# A minibinder against a DUF1311 domain-containing protein

A single tyrosine stands among the aliphatic, sulfur-bearing and charged side chains of a largely helical site on the DUF1311 domain-containing protein of Massilia atriviolacea. That site is the target of a 64-residue minibinder. Nothing here is measured in a laboratory: every structure and outcome is computed.

Target sequence: MNVPAMKYLLLSIALFAGAAARAEPPMSESMIRAVATKMGTTPAEVRRRIGADRCERVVDEMIGCSTVYLRANEIRMEEQLARAQQRLPDAKEREKLDRAQQAWIAFRDASCAYQERAHAGRTAYPLMETACQSLMTEERTRTLRGYADCRSQGC

Starting binder: LEELRPYFSRERDFEIFKEVVEEARRRGIKSKRKAVKLLREIAEENGLEEGSVFKITYQILQVF

Predicted starting complex, target first:
């Protein structure tokens, strides 16, 4: 197998794995609309924030772009939370999951404020906090998907 | 570059940042845009999350 064929196979595997949002699978139109609704703005504004080189040019634009990606991750997380809630027939169990989620949101925000404290008082701090929150939100989404996908009675 | 370590909350992000700066210097890259483009290539190869890419990009912009 020559080098071009090996490189092509690796690229296919990366695309299948949903290789990081940086591989630029475009944000779907339905996600753009959902983010716009969550942010109280228009789909055109969401496209503007993530378009051109705004995610990588200057800190103010990068903050705006990273906020869109955080809101997208929060929507994905909320989808898994809703799926996990739907598995729970008992209202008291659904309340326990809700309380865990609220505590987790508070933990995420506090944890990111602490972890990125080297940037406190600087213009990049909101960018660093938003990026931290996005990373933690992706991780929480995987945990909630595990709850949602569980088929045993011990879930 | 080691003096910048405190500005990275994650060891992996700092290591990638150093790799990008060192490779950019080897290639004679001096512009912000080309350095960030190199970061995007390395990030894709390593499967970096969006959040890591945002943090490293900011630091690249300060160095170039």
């Amino acid at each position: 197998m020559n080098v071009p064929a090996m490189k092509y196979l690796l690229l296919s595997i990366a695309l299948f794995a949903g290789a990081a949002a940086r591989a630029e699978p475009p944000m779907s139109e339905s996600m753009i609309r959902a983010v716009a609704t969550k942010m109280g703005t228009t789909p055109a504004e969401v496209r503007r924030r993530i378009g051109a080189d705004r995610c990588e040019r200057v800190v103010d634009e990068m903050i705006g772009c990273s906020t869109v990606y955080l809101r997208a991750n929060e929507i994905r997380m909320e989808e898994q939370l809703a799926r996990a809630q739907q598995r729970l027939p008992d209202a008291k169990e659904r309340e326990k999951l809700d309380r865990a989620q609220q505590a987790w949101i508070a933990f995420r925000d506090a944890s990111c404020a602490y972890q990125e404290r080297a940037h406190a008082g600087r213009t990049a701090y909101p960018l660093m906090e938003t990026a931290c929150q996005s990373l933690m939100t992706e991780e929480r989404t995987r945990t909630l998907r595990g709850y949602a996908d569980c088929r045993s009675q011990g879930c | 570059l080691e003096e910048l370590r405190p500005y990275f909350s994650r060891e992996r992000d700092f290591e990638i940042f150093k790799e990008v700066v060192e490779e950019a210097r080897r290639r004679g890259i001096k512009s912000k845009r080309k350095a960030v483009k190199l970061l995007r290539e390395i990030a894709e190869e390593n499967g970096l999350e969006e959040g890591s890419v945002f943090k490293i990009t900011y630091q690249i912009l300060q160095v170039f």

The binder lays its fourth helix against the target. Its F54 rests among target C55, C65, S66, Y69 and L127, and its Y58 covers target V59, A124, L127 and M128. Binder K55 and R40 form salt bridges with target glutamates, while binder Y7, S9 and R10 reach target H119, Q115, E116 and L135. Each candidate is made from, and compared with, the best design so far, called the incumbent.

## The start of helix 4

The first candidate, bearing E to D at position 50 and G to D at position 51, is predicted to stick to the target far less well than the incumbent. Binder E50 originally grazes target Y69 and E138, and G51 grazes target A131 and L135. The candidate cannot be placed reliably, so its contacts are unknown. Putting a carboxylate where glycine faces nonpolar residues could be costly, but the two replacements are not separated.

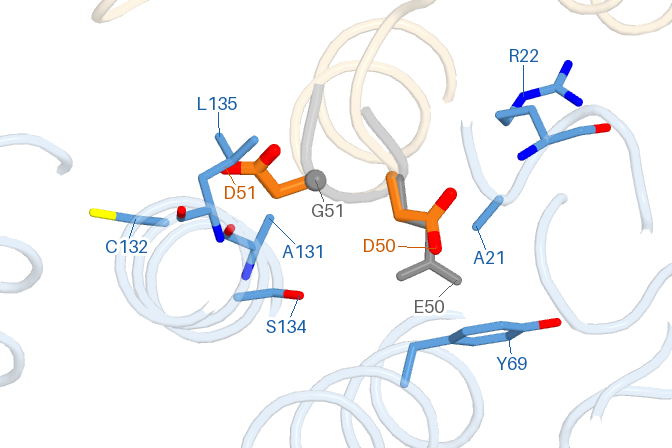
E to D at position 50 and G to D at position 51, overlaid on the earlier pose near target Y69, A131 and L135, with old side chains gray, new ones orange and target residues blue. These views use one predicted model apiece and draw its polar contacts as dashes; the description keeps to bonds found in a majority of the models.

The variant with E to I at position 50 is about the same as the incumbent in predicted binding. Isoleucine settles against target E24 and Y69, and the binder moves on the site. A nonpolar side chain is evidently tolerated beside this tyrosine, but the added contact brings no clear gain, and the starting design stays.

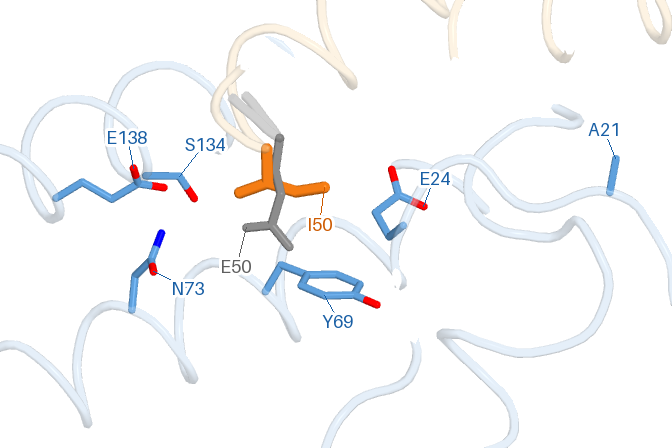
E to I at position 50, with target E24, Y69 and E138.

Introducing S to E at position 52 and K to Y at position 55 makes the modelled binding much weaker. Binder E52 lies more fully against target L135 than serine does. Binder Y55 keeps the lysine's contacts with target M128 and A131, but trades the salt bridge to target E116 for a hydrogen bond. The binder repositions, and its F54 loses target L127. Either a bulky ring or a charge against leucine might be responsible.

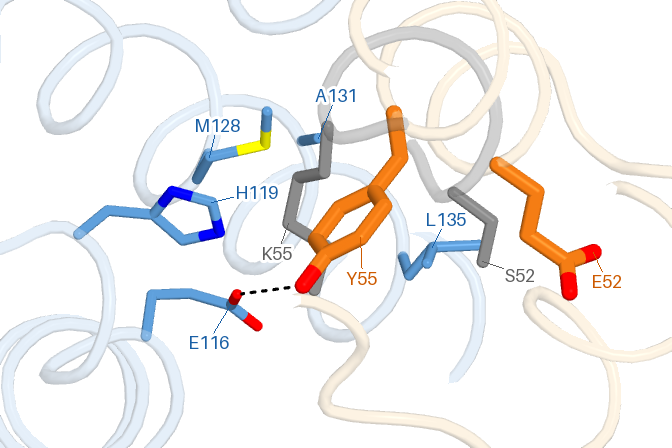
S to E at position 52 and K to Y at position 55, with target E116, M128, A131 and L135.

## The end of helix 4 and helix 3

With Q to R at position 59 and L to R at position 61, the binder is expected to hold the target far less well. In the incumbent, Q59 brushes target H119 and M128, and L61 brushes target E56, R57 and M62. No dependable arrangement emerges for the candidate. Long cationic side chains may suit these methionine-bordered edges poorly, especially beside target R57.

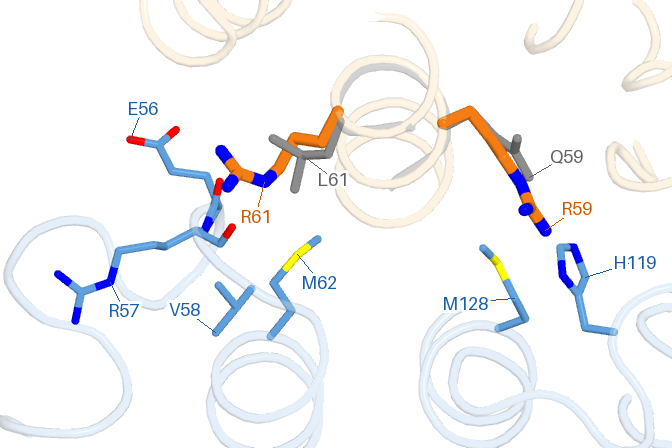
Q to R at position 59 and L to R at position 61, overlaid on the earlier pose near target R57, M62, H119 and M128.

The candidate with V to Y at position 36 and V to D at position 53 is a much weaker predicted binder. Binder V36, in helix 3, sits against target E56, whereas V53, in helix 4, has no lasting contact with the target. Again the modelled placement is uncertain. Tyrosine could crowd the interface, or aspartate, a poor helix former, could unsettle the binder itself.

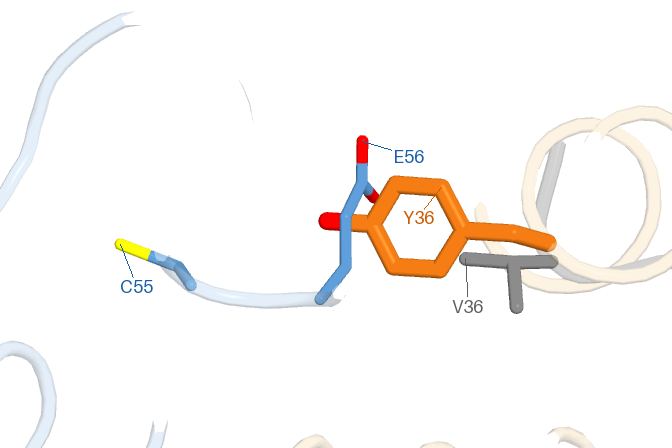
V to Y at position 36, overlaid on the earlier pose beside target C55 and E56.

Replacing E to K at position 44 makes the computed binding stronger. Neither side chain at this helix 3 position keeps in touch with the target, so the contacts do not explain the result. Removing a negative charge might help near a site rich in glutamates, though that is only an inference. The K44 design becomes the incumbent.

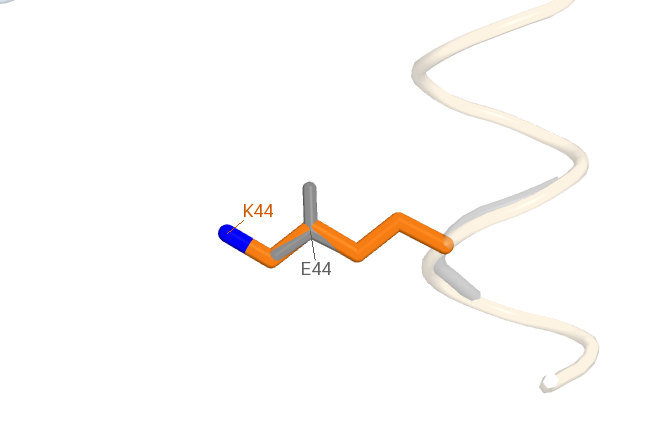
E to K at position 44, with the old binder overlaid on the new pose and no target residue near enough to be drawn.

## The nonpolar patch and its rim

The binder bearing E to S at position 19 and Y to H at position 58 is predicted to adhere far less well than the incumbent. Position 19, in helix 2, makes no regular contact with the target in either form. Binder H58 retains target A124, L127 and M128 but loses V59, and the binder sits differently. The smaller, more polar ring plausibly covers this patch less well, although the serine may contribute.

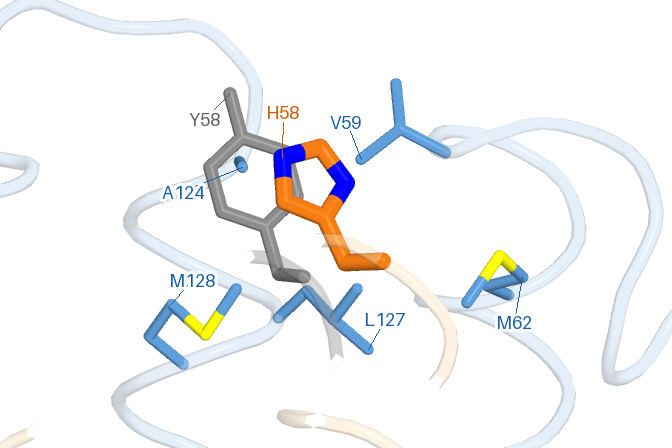
Y to H at position 58, with target V59, A124, L127 and M128.

The variant with R to V at position 26 and Y to M at position 58 is also much weaker in predicted binding. Binder R26, in helix 2, does not engage the target, and the candidate has no trustworthy placement. Methionine is nonpolar but lacks tyrosine's broad, rigid face. Together with the histidine result, this suggests a preference for a large ring, though neither candidate changes position 58 alone.

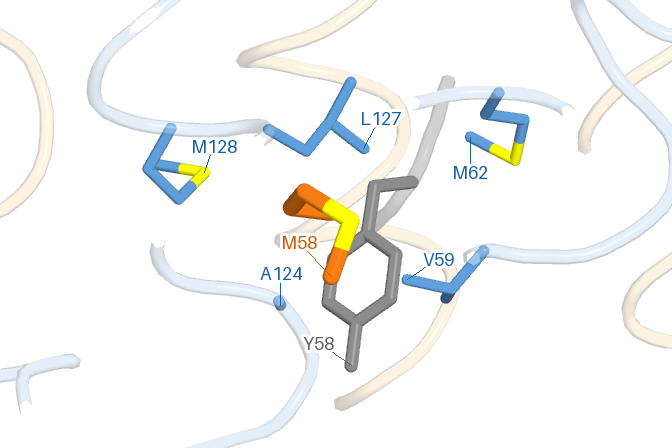
Y to M at position 58, with target V59, A124, L127 and M128.

Making E to D at position 23 and L to F at position 61 weakens the modelled binding. Position 23, in helix 2, stays clear of the interface. Binder F61 keeps the leucine's contact with target M62 and extends to target E56 and R57, while binder Y7 gains target A118. The wider contact does not explain the decline, which could come from either replacement.

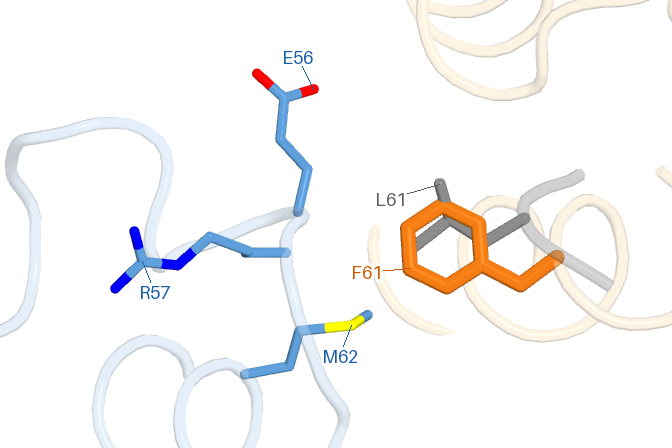
L to F at position 61, with target E56, R57 and M62.

With R to Y at position 27 and G to S at position 51, the binder is expected to stick far less well. Position 27, in helix 2, has no persistent target contact. Binder S51 presses against target A131, S134 and L135, hydrogen bonding to S134 and to the L135 backbone. Meanwhile binder Y7 loses target R122, and binder E49 parts from target E138. Both serine and aspartate at position 51 accompany large predicted losses, so there may be room only for glycine, although neither is tested alone.

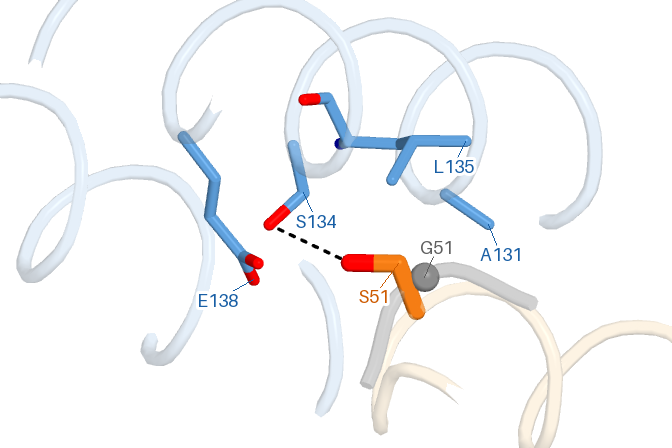
G to S at position 51, with target A131, S134 and L135.

The variant with R to F at position 40 is a far weaker predicted binder than the incumbent. Phenylalanine touches target A23 and E56 but cannot replace the arginine's salt bridge to E56. Binder Y7 gains target A118 and binder K55 gains target C132, while binder S9 loses target Q115 and binder L61 loses target M62. This replacement stands alone, so the loss belongs to position 40, probably because the acidic partner needs a positive charge.

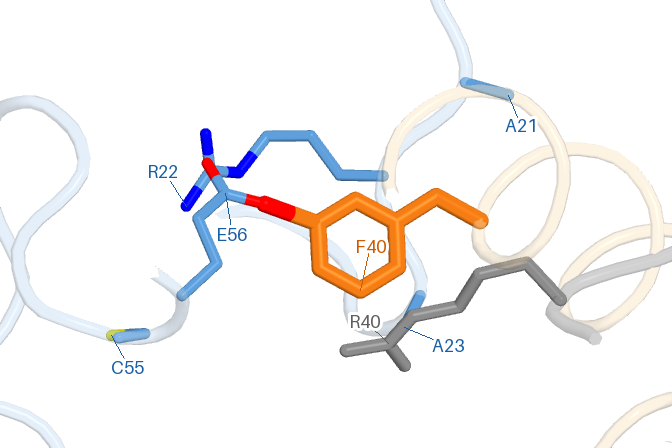
R to F at position 40, with target A23 and E56.

Introducing L to Y at position 38 and E to N at position 49 makes the computed binding weaker. Position 38, in helix 3, does not engage the target. Binder E49, in the loop before helix 4, lies against target L135 and close to the like charge of target E138. Asparagine keeps L135 and hydrogen bonds to E138, and the binder moves. That local change looks favorable, so the contacts leave the decline unexplained; the tyrosine might disturb the binder's fold.

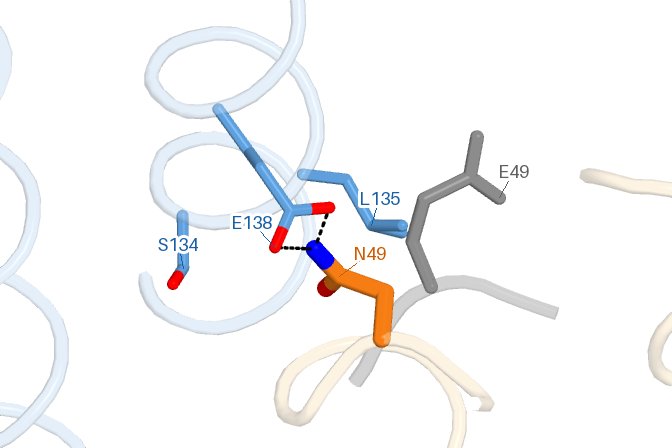
E to N at position 49, with target L135 and E138.

## Helix 4 and the loop contacts

The binder bearing E to I at position 50 and K to I at position 55 is predicted to stick better than the incumbent. Binder I50 meets target E24 and Y69, where the glutamate has no firm contact. Binder I55 gives up the salt bridge to target E116 but keeps target M128 and A131, and binder E49 gains a salt bridge to target R142. A compact nonpolar side chain seems to suit the methionine and alanine. The earlier neutral result for I50 points toward I55, but I55 is never tested alone. Both isoleucines are carried forward with K44.

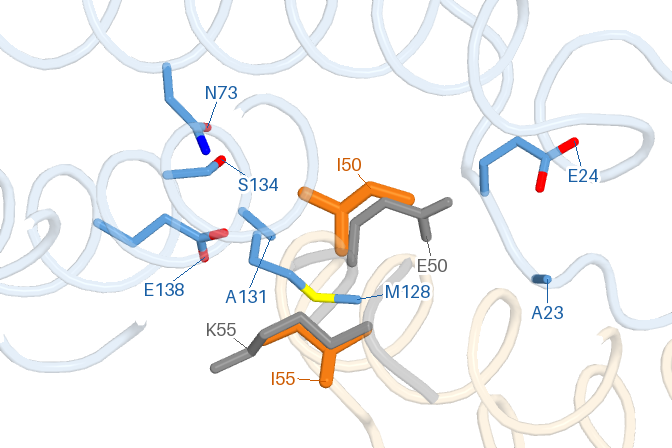
E to I at position 50 and K to I at position 55, with target E24, M128 and A131.

The candidate with S to R at position 52 and L to W at position 61 is a much weaker modelled binder. Binder R52 leans on target L135, which serine only grazes. Binder W61 lies against target E56 and R57 and hydrogen bonds to the E56 backbone, but misses target M62. Elsewhere, binder R10, R33 and N46 gain target Q115, D53 and L9, respectively. These additions do not explain the loss. As with glutamate earlier, a long charged side chain at position 52 may be unwelcome, or tryptophan may be too large.

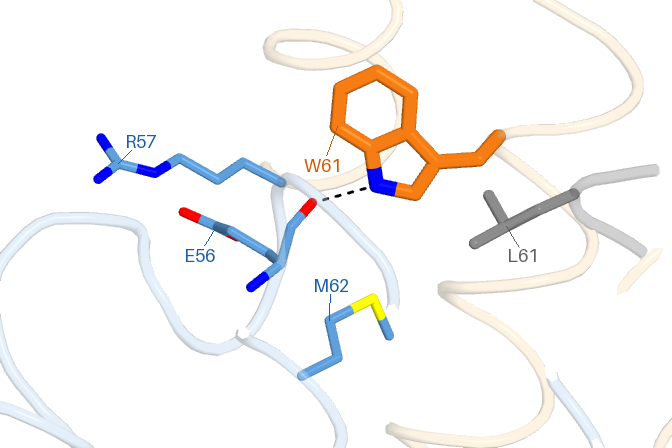
L to W at position 61, with target E56, R57 and M62.

Combining R to Q at position 10 with L to F at position 61 makes the predicted binding much weaker. In the incumbent, binder R10 forms a salt bridge with target E116 and rests on target L135, whereas glutamine only skims target Q115. Binder F61 meets target R57 and M62, and the binder is displaced. Losing the charge pair is a plausible cause, but F61 also appears in an earlier weaker candidate and may share responsibility.

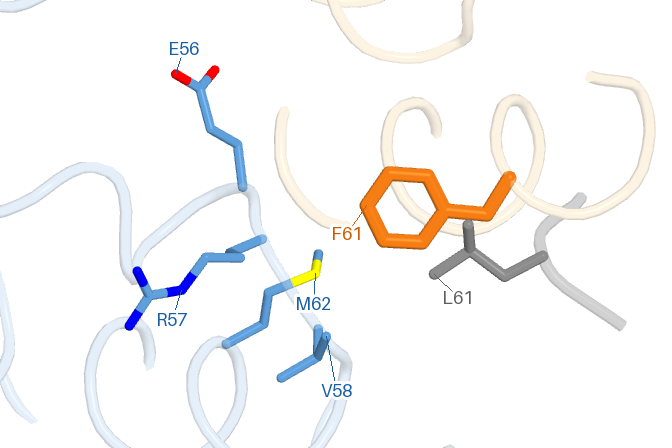
L to F at position 61, with target R57 and M62.

With F to A at position 54 and Q to E at position 59, the binder is expected to hold far less well. Alanine gives up the phenylalanine's contacts with target C55, C65, S66, Y69 and L127, and merely brushes target M62 and A131. Binder E59 stays in slight contact with target H119 and M128. The binder repositions, and its E49 loses the salt bridge to target R142. The vacated pocket is the likelier cause, though the pairing prevents proof.

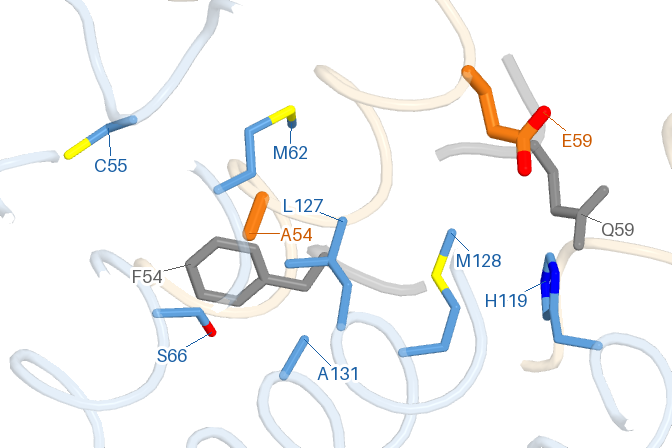
F to A at position 54 and Q to E at position 59, with target C55, S66, H119, L127 and M128.

The variant with E to L at position 19 and E to R at position 49 is a stronger predicted binder than the incumbent. Position 19 remains out of contact. Binder E49 pairs with target R142 but lies near the like charge of target E138. Arginine gives up R142 and forms a salt bridge with E138, still resting on target L135. Turning repulsion into attraction is a reasonable explanation, although the leucine's share is unknown. Both replacements join the incumbent.

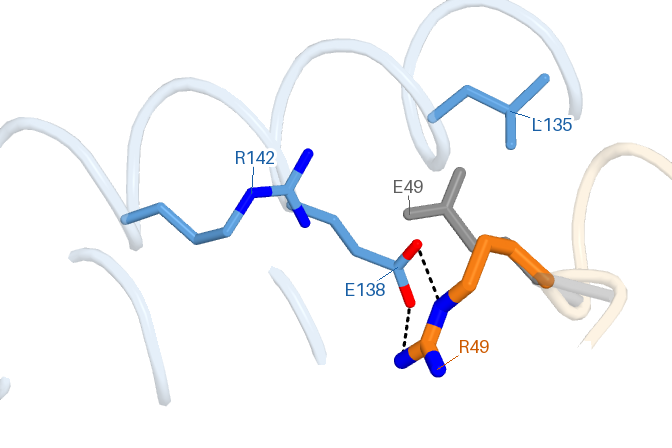
E to R at position 49, with target L135, E138 and R142.

Replacing F to E at position 54 makes the computed binding weaker. Glutamate touches and hydrogen bonds to target S66, but loses target C55, C65, Y69 and L127, and the binder settles differently. This single replacement supports the inference drawn from alanine, that the pocket favors a large nonpolar ring. The incumbent is retained.

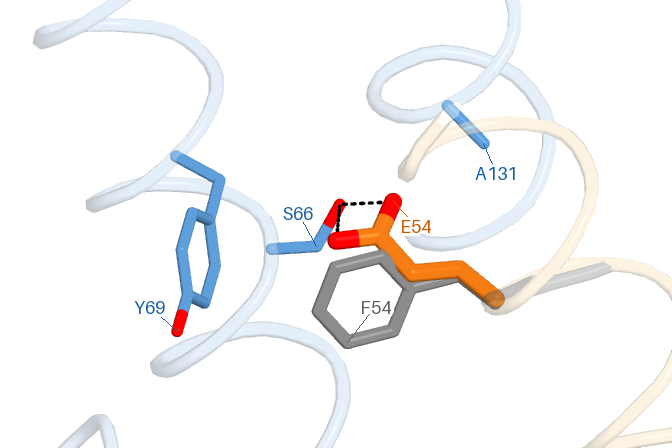
F to E at position 54, with the old binder overlaid on the new pose near target S66, Y69 and A131.

## The interface as a whole

The best design carries L19, K44, R49, I50 and I55. It is predicted to bind far better than the starting design, and its interface is modelled with confidence.

Final binder: LEELRPYFSRERDFEIFKLVVEEARRRGIKSKRKAVKLLREIAKENGLRIGSVFIITYQILQVF

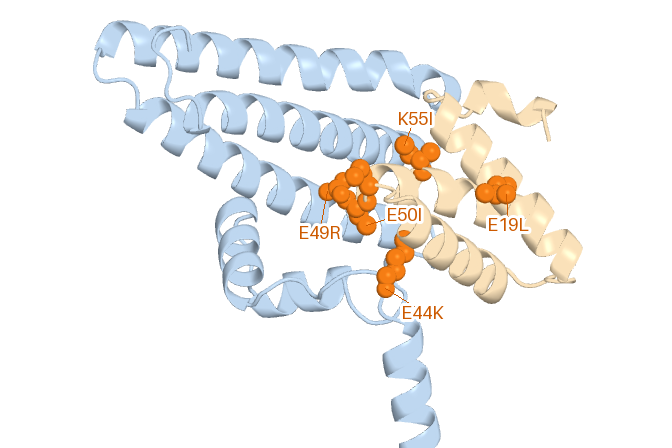
The whole final complex, with the target pale blue, the binder pale orange and side chains that differ from the start shown as orange spheres.

The predictions favor a nonpolar face on helix 4, centered on large aromatic rings. Binder F54 fills the pocket lined by target C55, C65, S66, Y69 and L127, and binder Y58 covers target V59, A124, L127 and M128. Beside them, isoleucine suits position 55 against target M128 and A131 and is tolerated at position 50 against target Y69. Binder T57 and L61 meet target M62.

Around that face, the predictions favor arginines opposite glutamates: binder R40 with target E56, R10 with E116, and R49 with E138. Only position 40 is supported by a replacement made alone. Binder Y7 and S9 keep their hydrogen bonds to target H119 and E116 but are never varied. Lysine at position 44 improves predicted binding without a direct contact.

The predictions argue against shrinking either central ring, charging position 54 or removing the charge at position 40. Less firmly, since the evidence comes from paired replacements, they disfavor anything larger than glycine at position 51, long charged side chains at position 52, tyrosine at position 55 and side chains bulkier than leucine at position 61.